Nanobody design against a type III effector

The target is a type III effector from Gammaproteobacteria: MTNLPQSPENIESFIKRVTTQGNTVEFEQTISLIDSHYEFNACAFKNGEQHNEAGTNLGSCKILAFAKLNNLPEHATLHCFGRYYREDVLLNPKGTDHANIRNFIQFGWQGVSFSQLPLVQKS

The starting nanobody, numbered sequentially along its chain, is: EVQLVESGGGLVQPGGSLRLSCAASGGSISKSEMGWFRQAPGKEREFVAAIDVRVGLIAYADSVKGRFTISADNSKNTAYLQMNSLKPEDTAVYYCAKQSDSDKPDWGQGTLVTVSS

Predicted structure:
Amino acid sequence: MTNLPQSPENIESFIKRVTTQGNTVEFEQTISLIDSHYEFNACAFKNGEQHNEAGTNLGSCKILAFAKLNNLPEHATLHCFGRYYREDVLLNPKGTDHANIRNFIQFGWQGVSFSQLPLVQKS
Amino acid sequence: EVQLVESGGGLVQPGGSLRLSCAASGGSISKSEMGWFRQAPGKEREFVAAIDVRVGLIAYADSVKGRFTISADNSKNTAYLQMNSLKPEDTAVYYCAKQSDSDKPDWGQGTLVTVSS
């Protein structure tokens, strides 16, 4: 008997974990959660001073859209990026990598807008 | 210095297929987002397909879903675009792009695809 396949974490459980235990969340887990529960259609989006052409920065597009749809606070949204936020950005505050994470730290939700909704929840 | 070389373009009849290749040198695709964009005469460049090779995240423009397939082969440092069921509206110069989050994309020279009955 093979091992039972693992069920994807549900949205509510993930939101609780990323909000209260954000340091346990990694980027790949967030993307897997989103892909399990949503259909994704890339779109252009603005994030602070970053203008993201449709089809670029797909992880940021998915994460920011997911977080916006589920009303995540800024700190939880940042933890959805996992080590890209906690290590690459936080440990290198003068770095230029991960422009979408850095712009979100500076401008927050007020700076985010999407040309259209890139996520539709699966039935 | 990253260089991207597209190949596989050409003339094809409607309903036909082509496979585009984007061979990268001077940098690995394995930690990058690779994309295909196209520009028809007199139009702005538009998104076609992209793959984040790190996690296998894939996206397509609505106009090509179900007909085009993007893939990457890390061992050949090459991204591919399989284009099936081609339509005259797919006629364009197709560009490959390699993007890391913090940098401007590197662009290839483009390869022309003409779909004509």
């Amino acid at each position: 008997m093979t091992n039972l396949p693992q069920s994807p974490e549900n949205i509510e459980s993930f939101i609780k974990r990323v909000t209260t235990q954000g340091n346990t969340v990694e980027f790949e887990q967030t993307i897997s959660l989103i892909d399990s529960h949503y259909e994704f259609n890339a779109c252009a989006f603005k994030n602070g001073e970053q203008h993201n052409e449709a089809g670029t920065n797909l992880g940021s597009c998915k994460i920011l859209a997911f977080a916006k749809l589920n009303n995540l606070p800024e700190h939880a949204t940042l933890h959805c990026f996992g080590r890209y936020y906690r290590e690459d950005v936080l440990l290198n505050p003068k770095g230029t990598d991960h422009a979408n994470i850095r712009n979100f730290i500076q401008f927050g939700w007020q700076g985010v807008s999407f040309s259209q909704l890139p996520l539709v929840q699966k039935s | 210095e990253v260089q991207l070389v597209e190949s596989g373009g050409g003339l094809v009849q409607p309903g036909g297929s082509l496979r585009l290749s984007c061979a990268a040198s001077g940098g690995s695709i394995s930690k990058s987002e690779m994309g295909w964009f196209r520009q028809a005469p007199g139009k702005e460049r538009e998104f076609v397909a992209a793959i984040d090779v790190r996690v296998g995240l894939i996206a397509y423009a609505d106009s090509v879903k179900g007909r085009f397939t993007i893939s990457a082969d890390n061992s050949k440092n090459t991204a591919y675009l399989q284009m099936n069921s081609l339509k005259p509206e797919d006629t364009a110069v197709y560009y490959c792009a390699k993007q890391s989050d913090s940098d401007k994309p590197d662009w290839g020279q483009g390869t022309l695809v003409t779909v004509s009955s």

Every structure and every effect on binding described here comes from computation rather than experiment.

Round 1 combines A59D in CDR2 with S102A in CDR3, and the variant's predicted grip on the target is looser than before. Binder Ala59 rests on the target's Phe40 and Leu58, and binder Ser102 on its Asp97, but the variant has no reliable pose. A charge against that hydrophobic pair may be costly, though neither change is tested alone.

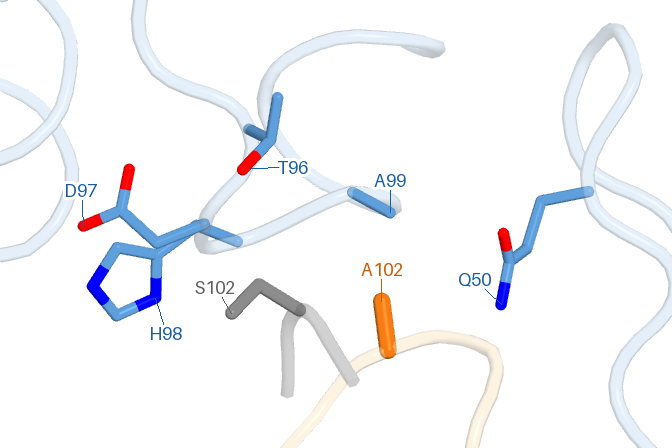
S102A laid onto the earlier pose near target Thr96, Asp97 and His98, with the old side chain gray, the new one orange and target residues blue. Here and below, any dashes link polar atoms that lie close in one sampled model; the text counts only contacts that most of the models share.

Round 2 makes D103N in CDR3, which is not predicted to alter the association appreciably. The aspartate has no steady partner and the asparagine only grazes target Gln50 and Ala99, so the charge seems to matter little at this stage. The starting design remains the running best.

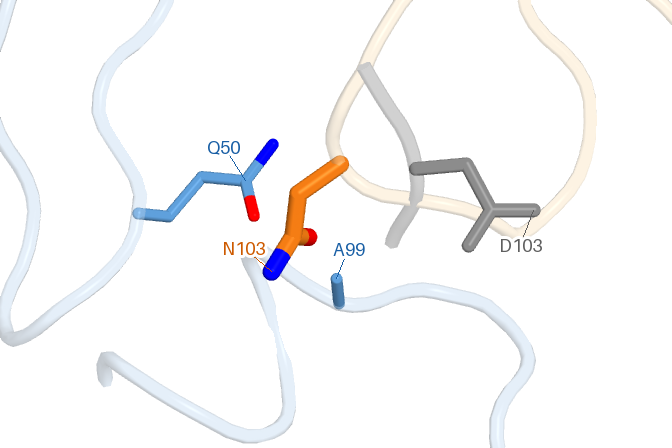
D103N near target Gln50 and Ala99, with the old binder laid onto the new pose.

With A50P and L57P in CDR2, round 3 is expected to underperform the running best. Binder Ala50 and Leu57 both lean on target Leu58, and the leucine also reaches target Ile31 and Lys62. No dependable pose emerges, perhaps because prolines restrict the backbone and remove its hydrogen-bond donors.

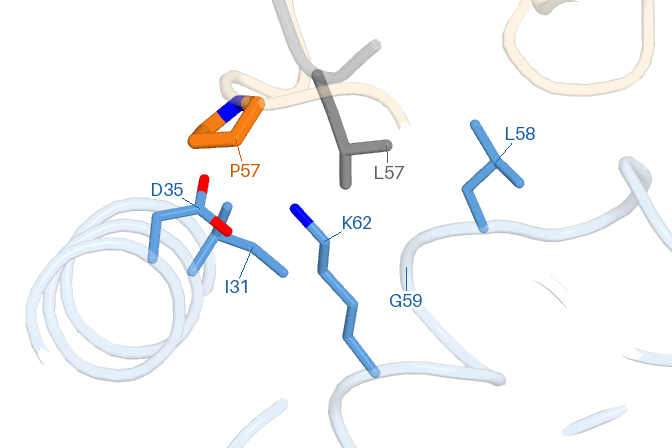
L57P laid onto the earlier pose near target Ile31, Leu58 and Lys62.

Round 4 tries E33A in CDR1, and I'd call it a heavy loser for predicted binding. Binder Glu33 lies against target Thr56 and hydrogen bonds to the backbone of target Asn57 and Leu58. Alanine's methyl group cannot make such bonds, and the pose becomes uncertain, suggesting that this loop is an anchor point.

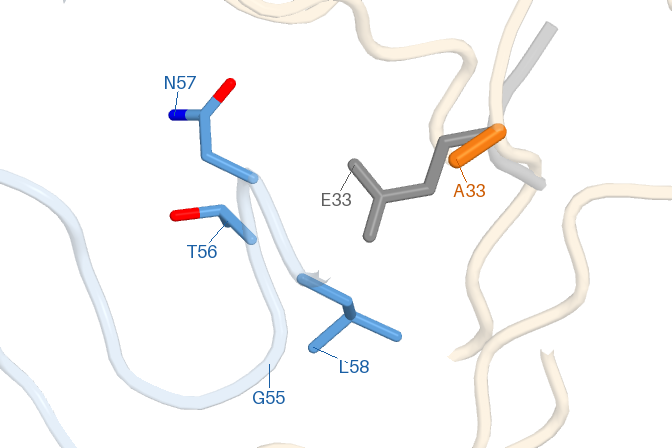
E33A beside the target loop from Gly55 to Leu58.

Round 5 makes P105L in CDR3, and the modelled grip is tighter than before. The proline has no lasting contact, whereas leucine reaches target Thr56, plausibly covering its methyl group. Binder Gln99 also gains hydrogen bonds to target Asn57, and binder Glu33 settles against target Leu58. This variant becomes the running best.

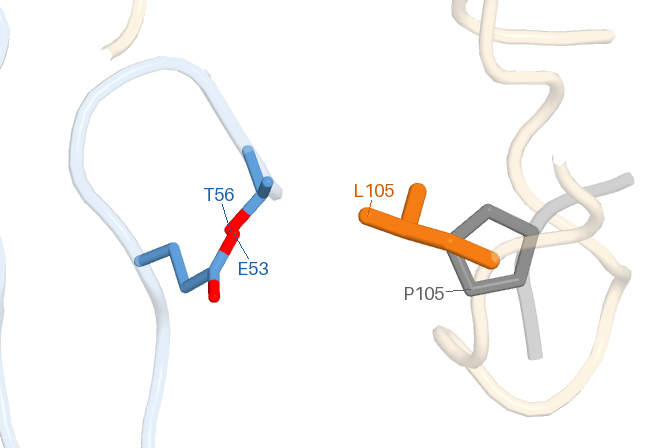
P105L near target Glu53 and Thr56.

Round 6 pairs E33W with D101H in CDR3, leaving the predicted association about level with the running best. Tryptophan gives up the glutamate's backbone bonds but lies over target Gly55 and Thr56 and bonds to the Gly55 backbone. Binder His101 loses the aspartate's backbone bond to target His98, and binder Gln99 lets go of target Asn57. Gains and losses may cancel, and neither change is kept.

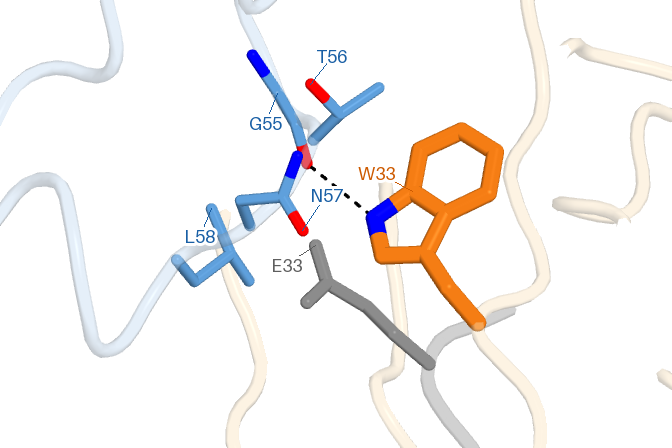
E33W beside target Gly55, Thr56, Asn57 and Leu58.

With L57W in place, round 7 is predicted to fall far short of the running best. Binder Leu57 sits against target Leu58 and Lys62, and the tryptophan variant cannot be placed with confidence. The large, rigid indole probably fits poorly against this helix.

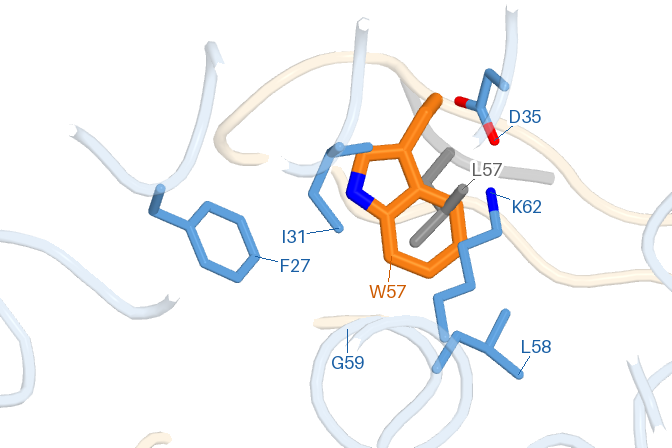
L57W near target Ile31, Leu58 and Lys62.

Round 8 brings E33D and D103S, a pair I'd call a loser for computed binding. The shorter acid at binder position 33 keeps only the bond to the target's Asn57 backbone. In the running best, binder Asp103 now touches target Asn57 and Ala99 and hydrogen bonds to Ala99 and Asn100, while serine merely brushes Gln50. Binder Asp101 also comes close to the like charge of target Asp97, so several losses could contribute.

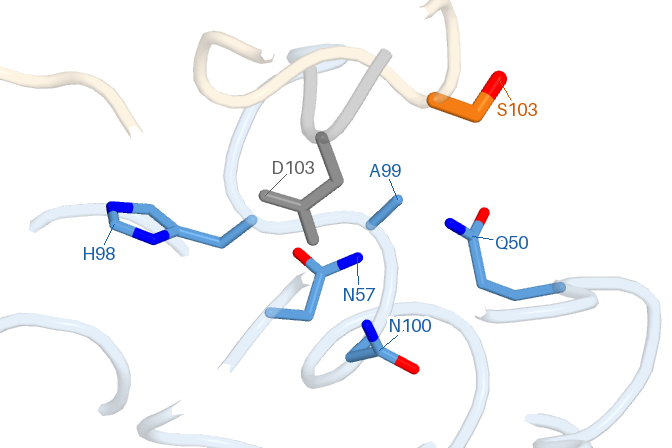
D103S near target Gln50, Asn57, Ala99 and Asn100.

In round 9, L57F with S102H gives a looser predicted grip. Phenylalanine still meets target Leu58 and Lys62, but histidine loses the serine's faint contact with target Thr96 through Ala99. The pose shifts, parting binder Glu33, Phe47 and Ala59 from target Thr56, Ala54 and Leu58, respectively. Either larger side chain could be responsible.

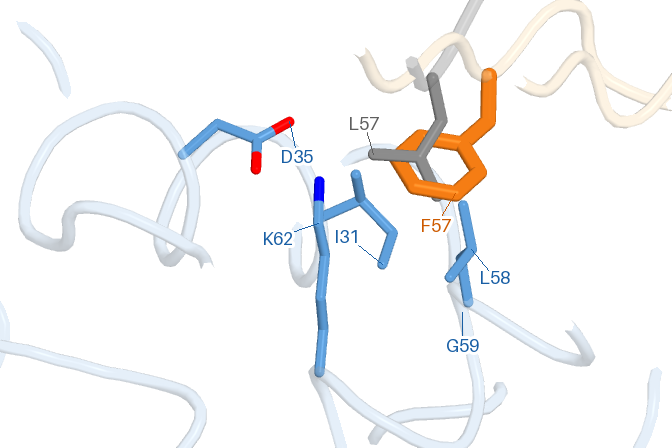
L57F near target Ile31, Leu58 and Lys62.

Round 10 combines E33L and S102A, which weaken the modelled association relative to the running best. The binder adopts a different pose, with its Leu33 on target Glu28 and its Ala102 on target Phe27 and Phe81. Leucine's side chain cannot hydrogen bond, which may be why it leaves the glutamate's site.

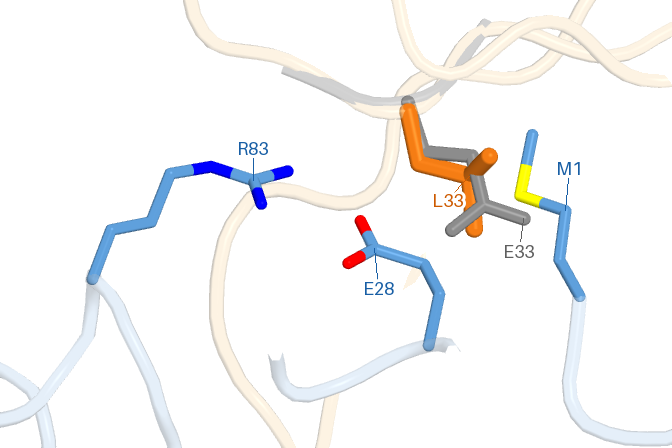
E33L near target Met1, Glu28 and Arg83, with the old binder laid onto the new pose.

With L57V and S102L, the round 11 binder appears in the model to underperform the running best. Valine contacts target Phe27, Ile31 and Leu58 but not Lys62, and binder Leu102 only skims target Thr96. Binder Asp101 loses its bond to target His98, and binder Asp103 slips off target Asn57 and Ala99, so the cost may lie partly in CDR3.

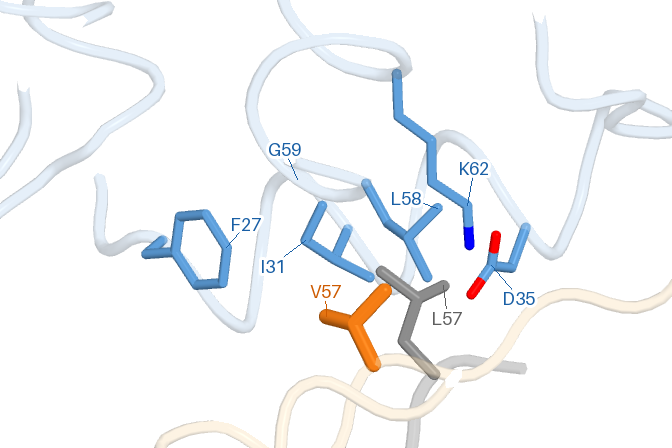
L57V near target Phe27, Ile31, Leu58 and Lys62.

Round 12 tests V55T in CDR2 with D101F, and I'd count the pair a predicted loser. The more polar threonine drops the valine's light touch on target Phe27 and Glu28. Phenylalanine keeps the backbone bond to target His98 and lies against His98 and Tyr84, but binder Asp103 loses target Asn57 and Asn100. The added aromatic contact apparently does not cover the losses.

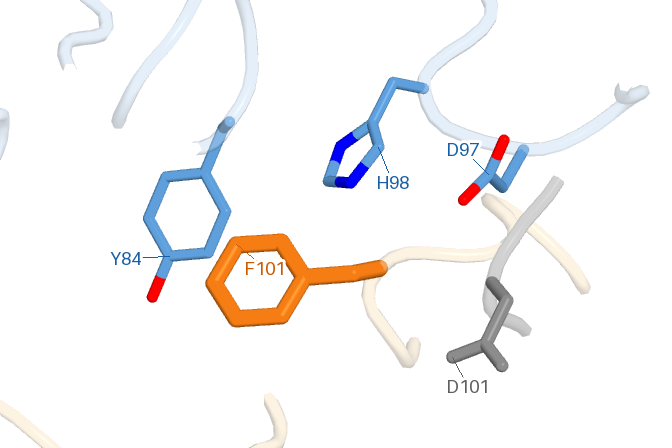
D101F near target Tyr84, Asp97 and His98.

Round 13 makes D101G and S102G, and the computed grip is about as tight as before. The glycines only graze target His98 and Ala99. The backbone bond to His98 disappears, as does a bond from binder Asp103 to target Asn100. Both old side chains seem dispensable, but the running best stays unchanged.

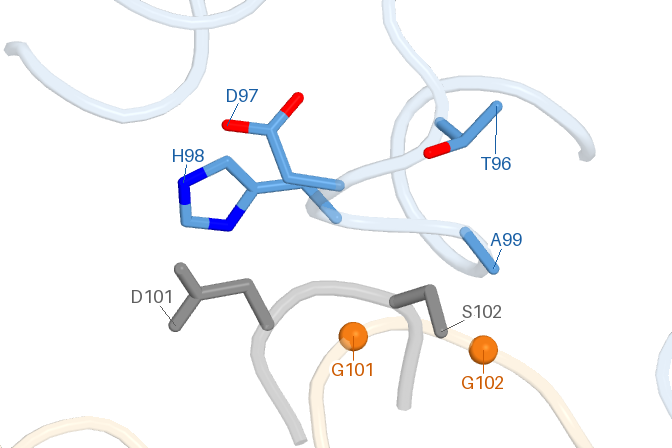
D101G and S102G beside target Thr96 through Ala99.

Round 14 pairs S100E and D101S in CDR3, which are predicted to strengthen the association. Neither new residue holds a steady contact. Instead, the backbone of binder Ser102 bonds to target Gln50 and Asn57, and binder Lys65 bonds to the target's Phe40 backbone, while binder Asp103 loses contacts. Moving an acid away from target Asp97 might help, though the contacts give no clear explanation. Both changes join the running best.

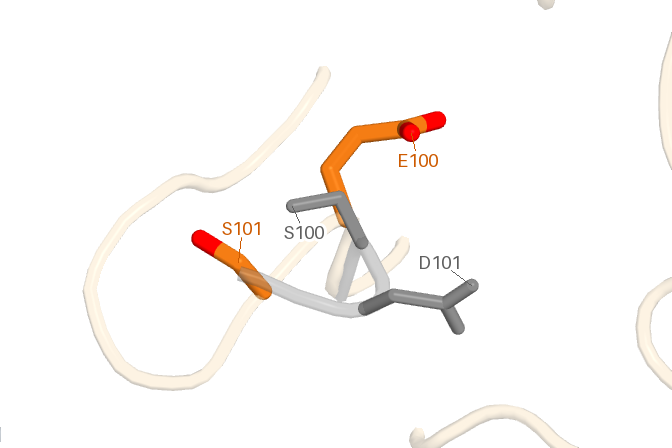
S100E and D101S, with the old binder laid onto the new pose and no target residue close enough to draw.

With E33N in place, round 15 is expected to trail the running best. The shorter asparagine loses the glutamate's bonds to the backbone of target Asn57 and Leu58, and just brushes Gly55 and Leu58. Binder Ser102 also loses its bond to target Asn57. In this setting, the amide seems unable to engage the loop.

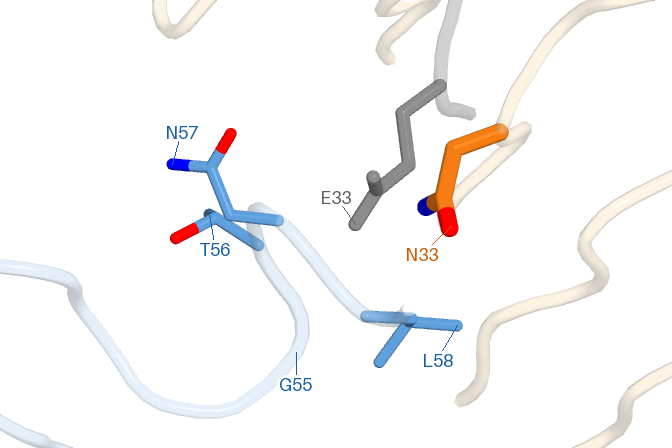
E33N beside target Gly55, Thr56, Asn57 and Leu58.

Round 16 introduces A59W and S102Y, which I'd call a severe loser for modelled binding. Binder Ala59 lies against target Phe40 and Leu58, and the backbone of binder Ser102 bonds to target Gln50 and Asn57. With two large aromatics in their place there is no trustworthy pose, possibly from crowding at either site.

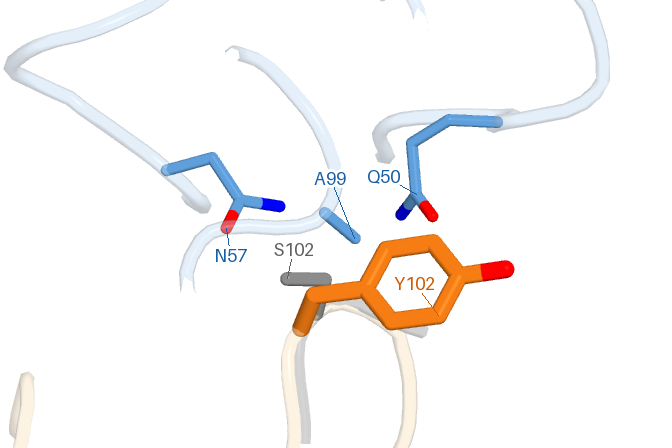
S102Y laid onto the earlier pose near target Gln50, Asn57 and Ala99.

Round 17 tries L57F alone, and the predicted grip is far looser than before. Leucine fits among target Ile31, Leu58 and Lys62, while phenylalanine yields no reliable pose. Together with the tryptophan result, this suggests that the site needs a particular shape as well as hydrophobicity.

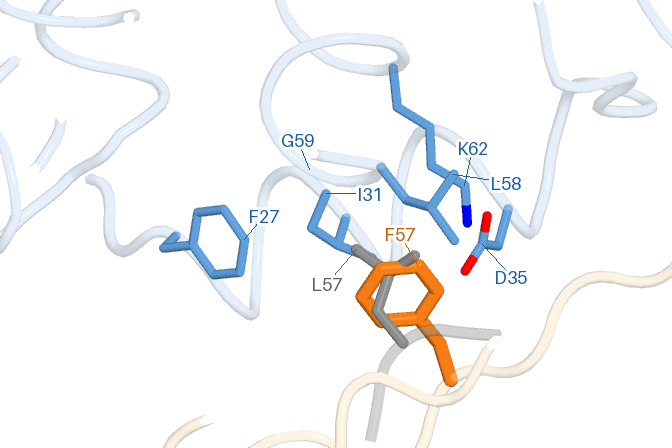
L57F near target Phe27, Ile31, Leu58 and Lys62.

Round 18 combines E33N with D52L in CDR2, greatly strengthening the predicted association. Binder Asp52 has no steady contact, but leucine offers a nonpolar surface to target Phe27. Binder Asn33 now bonds to the backbone of target Gly55, Asn57 and Leu58, as suits an amide that both donates and accepts hydrogen bonds. Binder Leu57 also reaches target Phe40. Since E33N alone loses ground on the same background, D52L makes the difference, perhaps by seating the asparagine, although it is never tested by itself. Both changes carry forward.

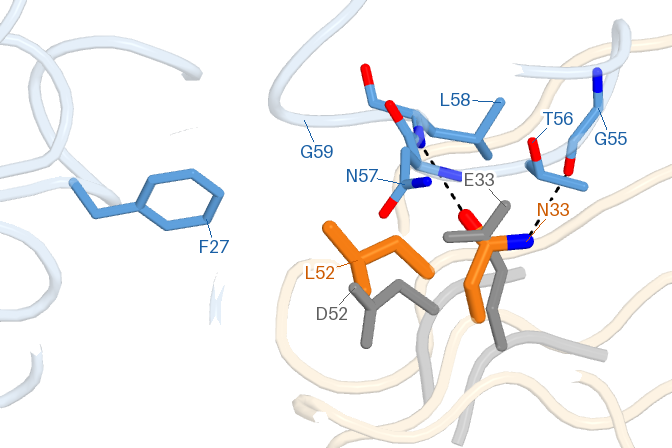
E33N and D52L near target Phe27 and Gly55 through Leu58.

With G56S in CDR2, the round 19 binder is predicted to outbind the running best. Neither glycine nor serine makes steady contact with the target. Serine may stiffen the loop, but the contacts do not explain the gain. The change is kept.

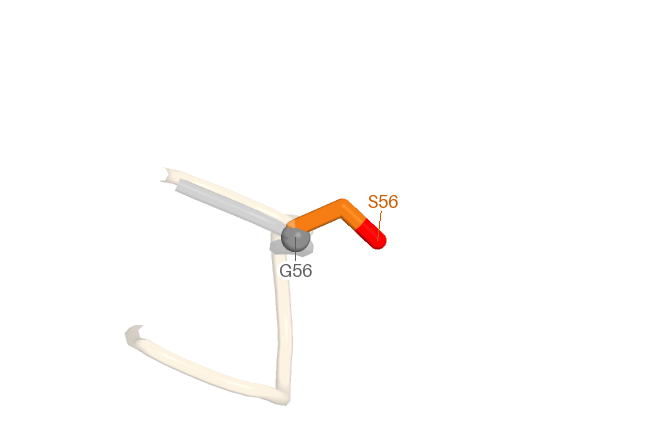
G56S, with no target residue close enough to draw.

The best design overall carries E33N, D52L, G56S, S100E, D101S and P105L, and is predicted, with a confidently modelled interface, to bind far better than the start: EVQLVESGGGLVQPGGSLRLSCAASGGSISKSNMGWFRQAPGKEREFVAAILVRVSLIAYADSVKGRFTISADNSKNTAYLQMNSLKPEDTAVYYCAKQESSDKLDWGQGTLVTVSS

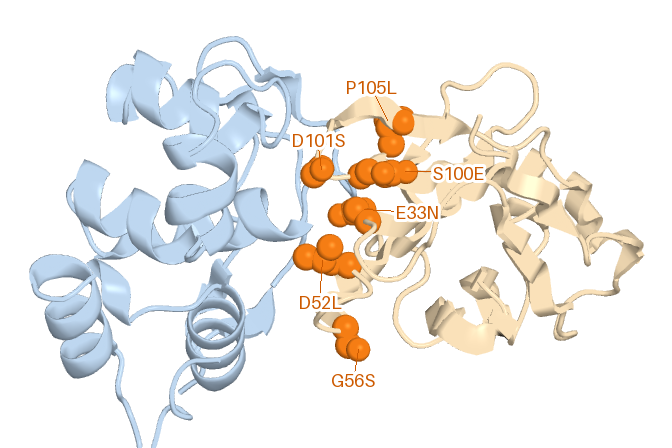
The final complex, with the target pale blue, the binder pale orange and side chains that differ from the start as orange spheres.

The predictions favor a binder that hydrogen bonds to the target's backbone from Gly55 to Leu58 and covers the hydrophobic surface beside it. Binder position 33 supplies those bonds through glutamate or, alongside Leu52, asparagine. Binder Gln99 adds a bond to target Asn57, and binder Leu105 covers target Thr56. The target's Phe27, Ile31, Phe40 and Leu58 suit aliphatic side chains, namely binder Leu52, Val55 and Leu57, with alanines at 50 and 59. Around this core, binder Phe47 rests on target Ala54 and Gly55, binder Arg45 and Arg54 form salt bridges with target Glu53 and Glu28, and binder Ser101 and Asp103 bond to the backbone of target His98 and Ala99.

The clearest things to avoid in the models are aromatics at binder position 57, alanine at 33, and asparagine at 33 while 52 is still aspartate. Prolines at 50 and 57, leucine or aspartate at 33, charge or bulk at 59 and large side chains at 102 also look unfavorable, though that evidence comes only from paired changes.